Nanobody design against a carboxymuconolactone decarboxylase family protein from Glutamicibacter arilaitensis

Target sequence: MSDRTAELINLRVSQINGCAYCLDLHARKALGASETLQRITLLRAWDECGGLFTEEECAALAIAEAATDLPNPEERIAAVASARLVLSDEQVAAIQWIAIAMNAFNRISILLRHPVKERELS

Starting nanobody (both chains are numbered sequentially as shown): EVQLVESGGGLVQPGGSLRLSCVGSGRDVFSGAAGWYRQAPGQEPEFLARIKSDDSTHYADSVKGRFTISRDLAKSTVYLQMDYLKPEDTAVYYCNAYLRPTHRAAWGQGTQVTVSS

Computed backbone of the complex, before any changes:
């Protein structure tokens, strides 16, 4: 799985959990992995963006949201079922683990109150 | 409401061929990924083939070289060409589609394929 896709997952999970430290870190990593400001800005509304995100990226984001919000069983099952139409079983598993790991890091950073460093424009 | 309808199933002798069709409601139903699964009695559903929006294909090892997935977007139809059929291929065959507007899966009702002497 590409670094760009992994950072989309990291950002989306961090948006949902409201982790300021992780948002700052992973936005910079995403830009370094050839992500664009447009896609980062629209990420929270990815399901309304047509072809801006590929079907593989949309499937990854749906899994990431399901792993984070833990919605009712019907929604969780639907997210994985639709993803299996565009992703391999190995890809689905990798996305689930990346999302789970980011949830853990979000919780650590939030509970420890990791500070966000103000940066100069460059 | 998206509906997928499979057809082309039936009884065929070992070594024979069948072409399954899956017709979807609406022009855009197969603009995303589409695929075929099968389920024999008492078994888990088995992935067979997938065609993605960029027309790339992927097949399960059990059918690679014998089955070919294709689609005709103008006819809102996805096909499964099945060659060199074996008794082990006997199952109900289902098509599915990844619906790009909703990011949800749609499934058909299934068509029976029986491979027997």
């Amino acid at each position: 799985m590409s670094d760009r896709t992994a950072e989309l997952i990291n950002l989306r999970v961090s948006q949902i959990n409201g982790c300021a430290y992780c948002l700052d870190l992973h936005a910079r990593k995403a830009l370094g992995a050839s992500e664009t400001l447009q896609r980062i800005t629209l990420l929270r509304a990815w399901d309304e963006c047509g072809g801006l995100f590929t079907e593989e990226e949309c499937a990854a984001l749906a899994i990431a949201e399901a792993a984070t919000d833990l919605p009712n069983p019907e929604e969780r099952i639907a997210a994985v079922a639709s993803a299996r139409l565009v992703l391999s079983d190995e890809q689905v598993a990798a996305i689930q683990w990346i999302a789970i790991a980011m949830n853990a890091f979000n919780r650590i950073s939030i509970l420890l109150r990791h500070p966000v460093k103000e940066r100069e424009l460059s | 409401e998206v509906q997928l309808v499979e057809s082309g199933g039936g009884l065929v002798q070992p070594g024979g061929s069948l072409r399954l069709s899956c017709v979807g409601s609406g022009r855009d139903v197969f603009s995303g990924a589409a695929g075929w699964y099968r389920q024999a009695p008492g078994q888990e559903p088995e992935f067979l083939a997938r065609i993605k929006s960029d027309d790339s294909t992927h097949y399960a090892d059990s059918v690679k070289g014998r089955f070919t997935i294709s689609r005709d977007l103008a006819k809102s139809t996805v096909y499964l060409q099945m060659d060199y059929l074996k008794p082990e291929d006997t199952a109900v065959y289902y098509c599915n589609a990844y619906l790009r507007p909703t990011h949800r899966a749609a499934w058909g009702q299934g068509t029976q394929v029986t491979v027997s002497s």

All structures and binding effects described here come from computation rather than measurement.

Step 1. What does R50W/Y98K do to the starting nanobody, the first template? Prediction: The variant is expected to be a much weaker binder. In the template, CDR2 Arg50 hydrogen-bonds to the target's Arg84 backbone, and both it and CDR3 Tyr98 lie against target Leu85 and Val86. Tyr98 also meets target Glu55 and Ser82. The variant cannot be placed reliably. A charged lysine may suit this partly hydrophobic patch poorly, though the bulky tryptophan could also be responsible. The template is unchanged.

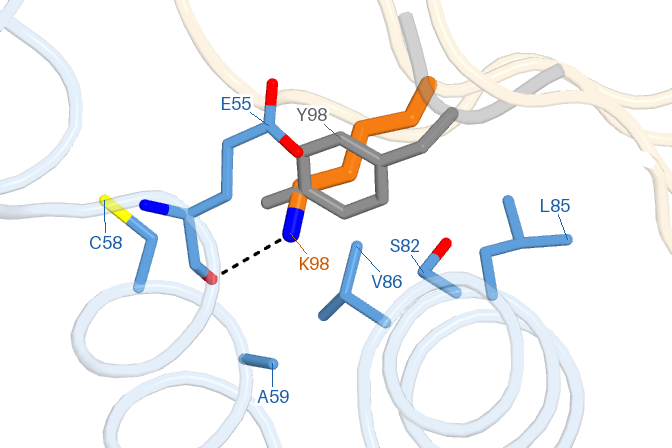
Y98K near target Glu55, Ser82, Leu85 and Val86, with the old side chain gray, the new one orange and target residues blue. Only one of the repeated predictions is pictured each time, with dashes for its possible hydrogen bonds; the text follows the consensus of the predictions, so the two can differ.

Step 2. How does G32S/R100K compare with the template? Prediction: Weaker binding is expected. CDR1 position 32 only grazes target Glu55 as either glycine or serine. In CDR3, Arg100 brushes target Gly51 and Glu55, whereas lysine brushes Gly50. Binder Ala105 even gains a hydrogen bond to the target's Ser82 backbone, so the contacts do not explain the decline. Neither substitution is kept.

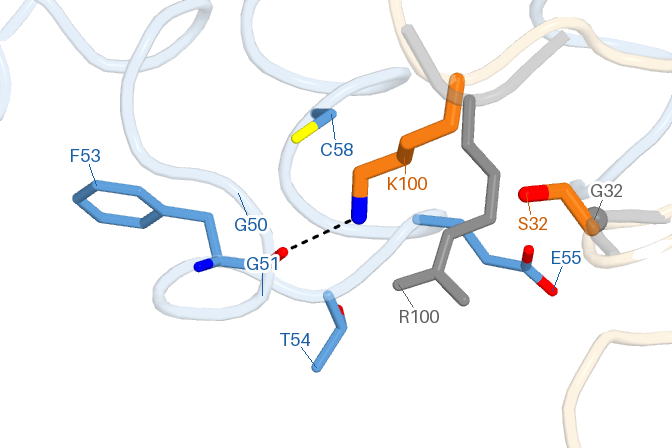
R100K and G32S near target Gly50, Gly51 and Glu55.

Step 3. What follows from D55G/H103N? Prediction: This pair is expected to give a stronger binder. CDR2 position 55 has no lasting target contact before or after. CDR3 His103 rested against target Trp46, Asp47 and Cys58 and made a backbone hydrogen bond with Ser82. The smaller asparagine stays against Cys58 and hydrogen-bonds to the target's Gly50 backbone.

The nanobody shifts, bringing framework Tyr37 onto target Ala81, with a hydrogen bond, and framework Phe47 onto target Arg84. Binder Arg50 loses its bond to Arg84, while binder Ser53 gives up its backbone bond to target Glu55 and Tyr98 no longer packs there. Asparagine may fit the target's loop better, or removing an aspartate may help near an acidic surface. This variant becomes the template.

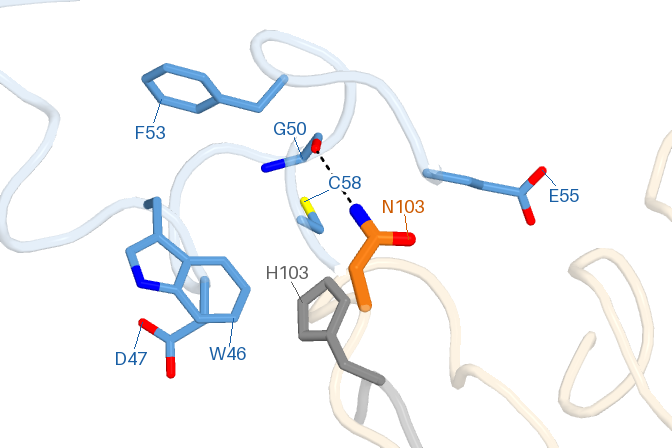
H103N near target Trp46, Asp47, Gly50 and Cys58.

Step 4. What happens with Y98W/P101G in CDR3? Prediction: A much weaker binder is expected. Template Tyr98 now sits against target Ala59, Ser82, Leu85 and Val86 and hydrogen-bonds to the Ser82 and Ala83 backbone. Tryptophan reaches Glu55 and Cys58 but loses those bonds and Val86. Position 101 remains marginal, near target Gly50.

Binder Arg50 trades a bond to the target's Leu85 backbone for one to Arg84, and Asn103 gains contact with target Trp46. However, binder Ala33 loses its backbone bond to target Glu55, and Lys52 its salt bridge to target Glu56. The larger ring may displace these neighbors, or glycine may loosen the loop. The template stays.

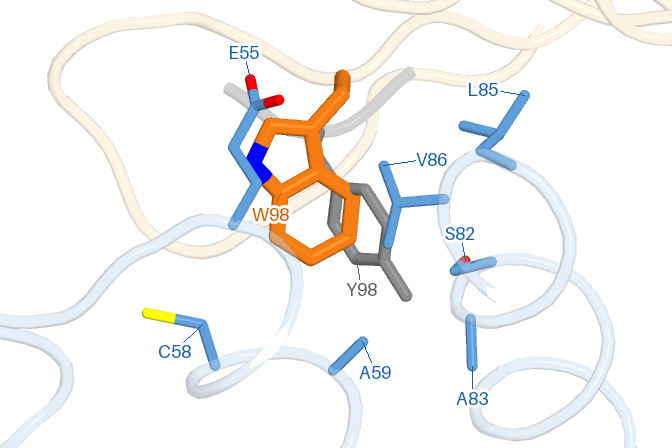
Y98W among target Glu55, Cys58, Ala59, Ser82 and Leu85.

Step 5. What is the effect of A34L/P101T? Prediction: The nanobody is expected to become a weaker binder. CDR1 Ala34 lightly touched target Leu85, and Pro101 skimmed target Asp47 and Gly50; neither replacement keeps a lasting contact. The binder moves, gaining hydrogen bonds to the target's Arg84 and Gly50 backbone but losing the packing of Tyr37, Phe47 and Asn96 on target Ala81, Arg84 and Ser82. That loss may explain the result, and the pair is dropped.

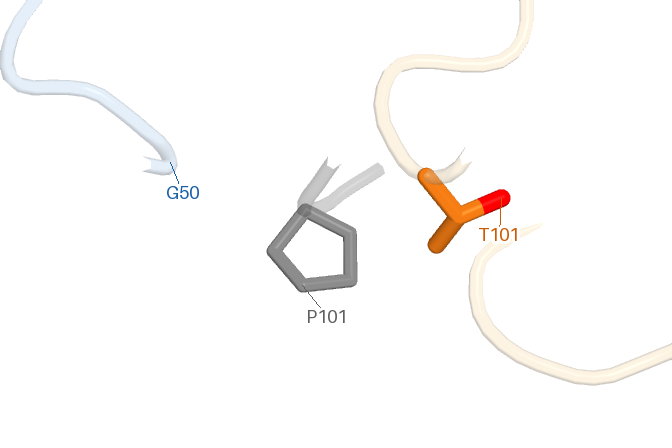
P101T beside target Gly50.

Step 6. How does G35A/S53H fare? Prediction: Binding is expected to be far weaker. CDR1 Gly35 lies just within reach of target Leu85, and CDR2 Ser53 hydrogen-bonds to target Glu55. No dependable binding arrangement emerges for the variant. Both replacements add bulk, so crowding at either site is plausible. The template stands.

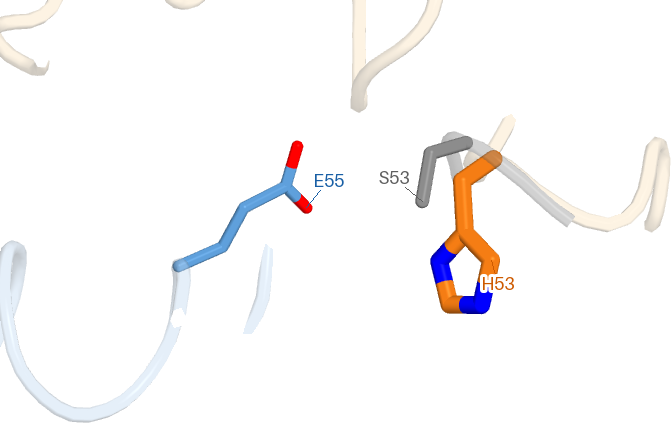
S53H beside target Glu55.

Step 7. What does G32Q/Y98G do? Prediction: It is expected to make a much weaker binder. Binder Gly32 had only glancing contact with target Glu55, but Tyr98 filled the space between target Ala59, Ser82, Leu85 and Val86. The variant has no convincing fit. Removing the ring is the likelier cause, although glutamine is not tested alone. Both substitutions are discarded.

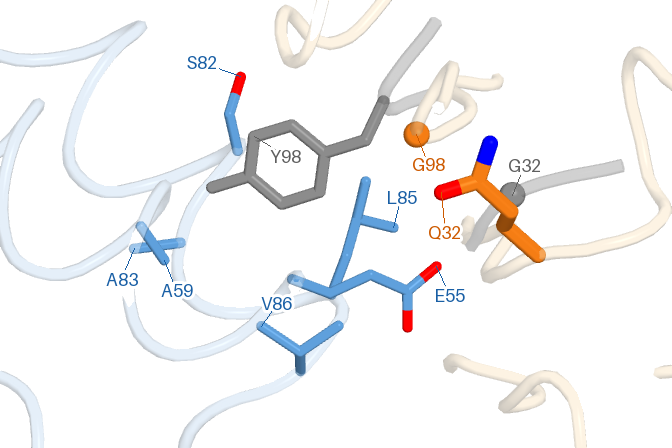
Y98G and G32Q near target Glu55, Ala59, Ser82, Leu85 and Val86.

Step 8. How does CDR3 respond to T102N/R104Y? Prediction: The expected result is much weaker binding. Thr102 only brushes target Trp46 and Asp47, while Arg104 lies against both and forms salt bridges with Asp47 and Glu65. The variant's placement is uncertain. Tyrosine removes a positive charge facing acidic residues, a plausible cost, but asparagine may contribute too. The template is retained.

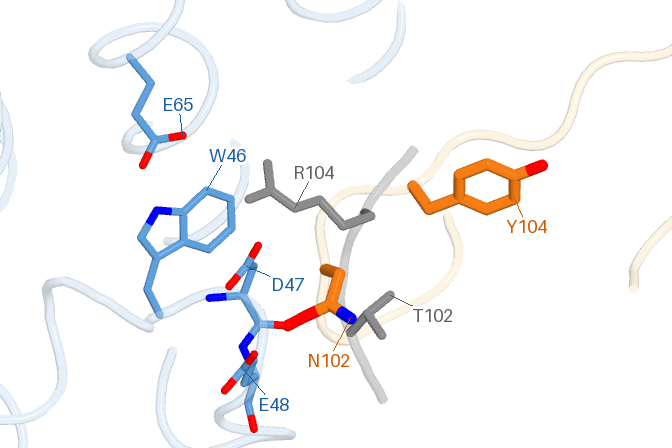
R104Y and T102N near target Trp46, Asp47 and Glu65.

Step 9. What comes of P101S/T102K? Prediction: This variant is expected to be a far weaker binder. Both original CDR3 residues merely skirt the target loop containing Trp46, Asp47 and Gly50, yet the variant finds no reliable position. Such light contacts explain little, and a change in CDR3 shape is one possibility. Neither substitution goes forward.

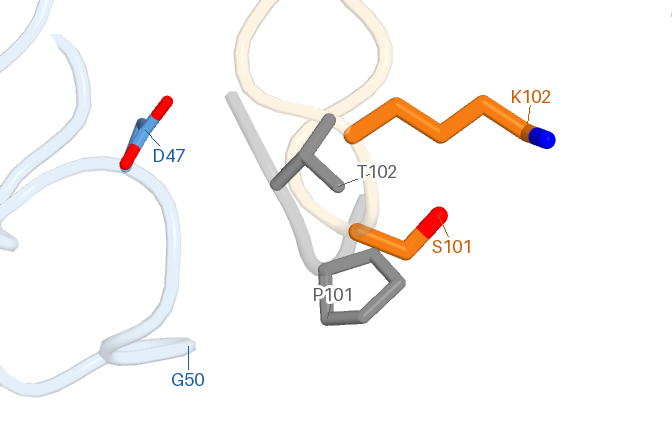
P101S and T102K near target Asp47 and Gly50.

Step 10. Where does P101H/R104K leave the design? Prediction: It is expected to bind about as well as the template. His101 makes no lasting contact. Lys104 gives up arginine's packing and its salt bridges to target Asp47 and Glu65, and only grazes Ser82. As the nanobody shifts, its Tyr37 and Phe47 lose their contacts, while Ala33 and Arg50 settle against target Val86 and Arg50 bonds to the Arg84 backbone.

These gains may offset the losses. Neither Pro101 nor the salt bridges from position 104 appear indispensable, but the template stays.

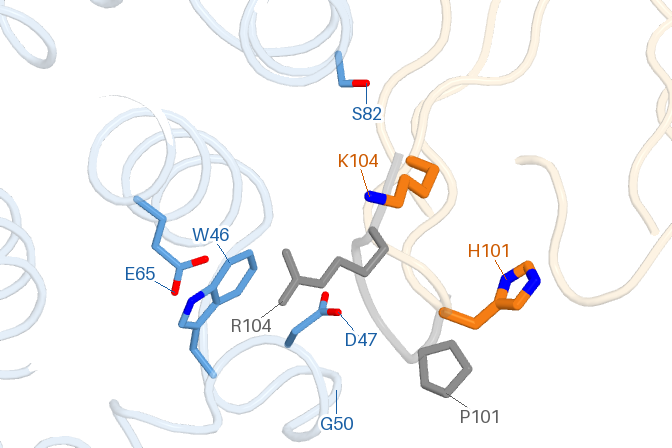
R104K and P101H near target Trp46, Asp47, Gly50, Glu65 and Ser82.

Step 11. What is the outcome of Y98F/T102S? Prediction: A stronger binder is expected. Lacking tyrosine's hydroxyl, Phe98 no longer bonds to the target's Ser82 and Ala83 backbone and instead lies against Glu55 and Cys58. Ser102, like threonine, only brushes target Asp47. Binder Arg100 now rests on target Gly50 and hydrogen-bonds to its backbone, and Lys52 meets target Val86. Binder Ser53 loses its bond to Glu55, and Asn96 its packing on Ser82.

A ring of this size thus seems to suit position 98 even without hydrogen bonds, though the credit cannot be divided between the substitutions. Both enter the template.

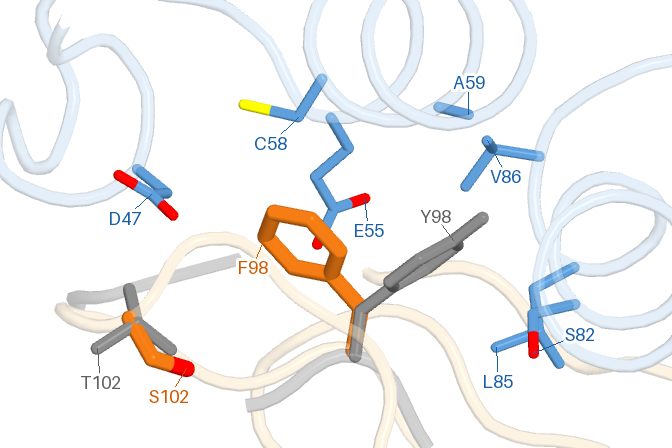
Y98F and T102S near target Asp47, Glu55, Cys58 and Ser82.

Step 12. What happens on introducing A33R/S102N? Prediction: The design is expected to be a much weaker binder. CDR1 Ala33 makes a backbone hydrogen bond with target Glu55 and nestles against Leu85, while Ser102 is peripheral. The variant cannot be positioned with confidence. Arginine may be too large here, but Asn102 also featured in step 8, so either could be the cause. The template holds.

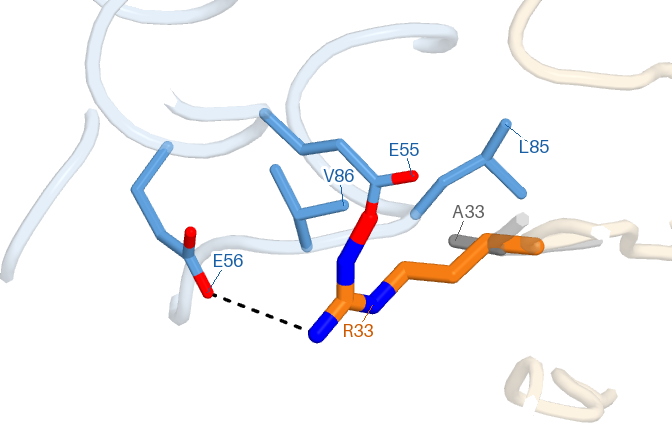
A33R near target Glu55, Glu56, Leu85 and Val86.

Step 13. How does K52R/A105N compare? Prediction: The pair is expected to yield a stronger binder. In CDR2, Arg52 preserves lysine's salt bridge to target Glu56 and its contact with Val86. In CDR3, Ala105 only skimmed target Ser82 and Leu85, whereas asparagine sits firmly against Ser82. Framework Tyr37 also gains packing on Leu85. Closer contact along this target helix may help, as may arginine's broader charged group. Both substitutions are carried forward.

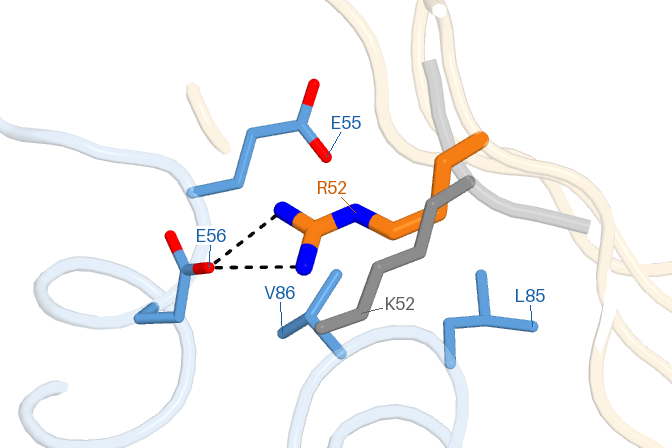
K52R near target Glu56 and Val86.

Step 14. What does A34N/R52S change? Prediction: Far weaker binding is expected. Binder position 34 still only grazes target Leu85, but Ser52 loses both the salt bridge to target Glu56 and the packing on Val86. A short, neutral side chain probably cannot replace the reach and charge of lysine or arginine, though Asn34 may share the cost. The template is kept.

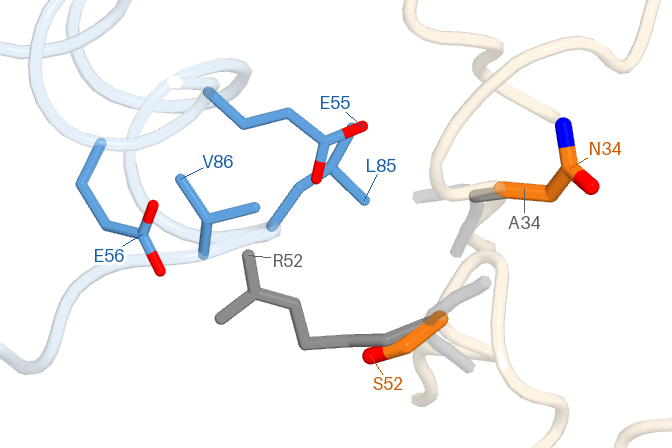
R52S and A34N near target Glu56, Leu85 and Val86.

Step 15. What is the effect of R100T/R104Y? Prediction: The variant is expected to be a much weaker binder. Template Arg100 hydrogen-bonds to the target's Gly50 and Phe53 backbone, and Arg104 pairs with target Asp47 and Glu65. No trustworthy arrangement is found without them. Losing both positive charges probably suits this acidic surface poorly, and tyrosine at 104 has again appeared in a large decline. The pair is set aside.

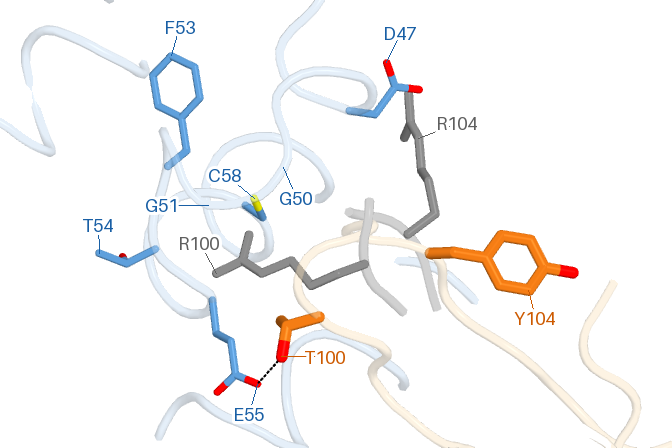
R100T and R104Y near target Asp47, Gly50 and Phe53.

Step 16. How does G35L/P101V fare? Prediction: A far weaker binder is expected. Binder Gly35 lies near target Leu85, and Pro101 skims the target loop from Asp47 to Gly50. The variant has no well-defined fit. Together with step 6, this suggests little room at position 35, although neither step isolates it. The template remains.

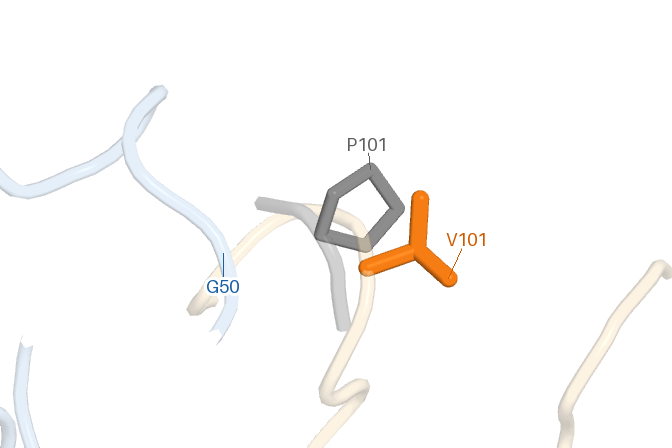
P101V beside target Gly50, with the variant overlaid on the earlier design's pose.

Step 17. What follows from F98H/N105L? Prediction: Binding is expected to be much weaker. Template Phe98 lies against target Glu55 and Cys58, and Asn105 against Ser82. The variant cannot be placed reliably. Histidine makes the ring smaller and more polar, while leucine puts a hydrophobic group beside a serine, and either could disturb the fit. Neither is adopted.

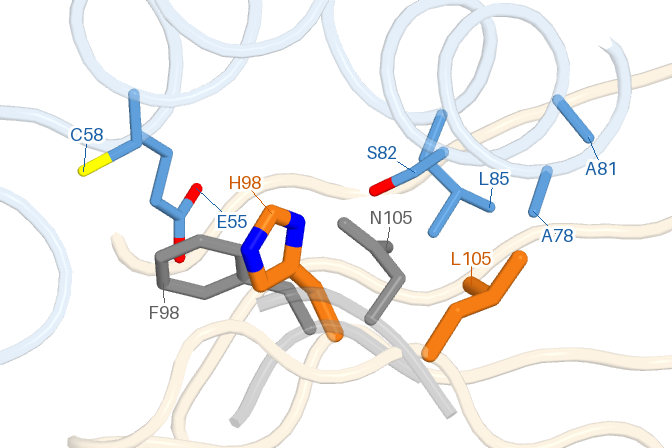
N105L and F98H near target Glu55, Cys58 and Ser82.

The best design is the template from step 13, carrying K52R/D55G/Y98F/T102S/H103N/A105N. Its interface is modelled with confidence, and it is expected to be a much stronger binder than the starting nanobody.

Final sequence: EVQLVESGGGLVQPGGSLRLSCVGSGRDVFSGAAGWYRQAPGQEPEFLARIRSDGSTHYADSVKGRFTISRDLAKSTVYLQMDYLKPEDTAVYYCNAFLRPSNRNAWGQGTQVTVSS

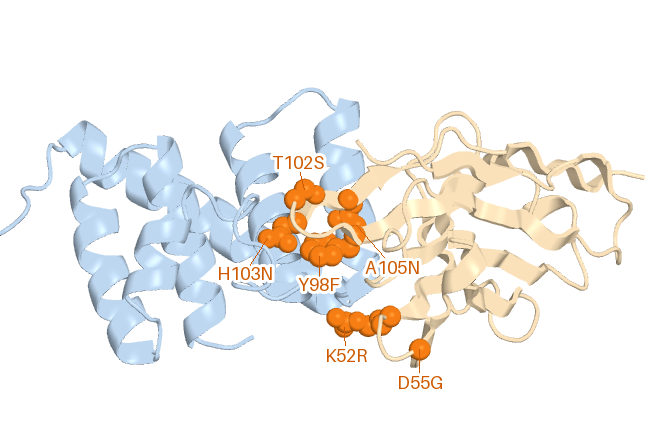
The final complex, with the target pale blue, the binder pale orange and side chains that differ from the start shown as orange spheres.

For this target, the predictions favor long, positively charged side chains facing its acidic surface: Arg52 at target Glu56, Arg104 at Asp47 and Glu65, and Arg100 at the backbone of Gly50 and Phe53. They favor phenylalanine at binder position 98, against target Glu55 and Cys58, and compact polar residues later in CDR3: Ser102, Asn103 against target Trp46, Gly50 and Cys58, and Asn105 against Ser82.

The target helix from Ile77 to Val86 carries the other side of the interface. Its Leu85 is surrounded by binder Ala33, Tyr37, Arg50 and Asn96, while framework Pro45, Phe47 and Trp107 cover target Ile77, Arg84 and Ser82, respectively. Those framework residues were never varied, so their value is inferred from contacts.

The predictions argue against enlarging binder positions 32 to 35, putting serine at 52 or tyrosine at 104, placing asparagine or lysine at 102, and using lysine, tryptophan, glycine or histidine at 98. Because every substitution came with a partner, these preferences are firmer for the tested pairs than for any single residue.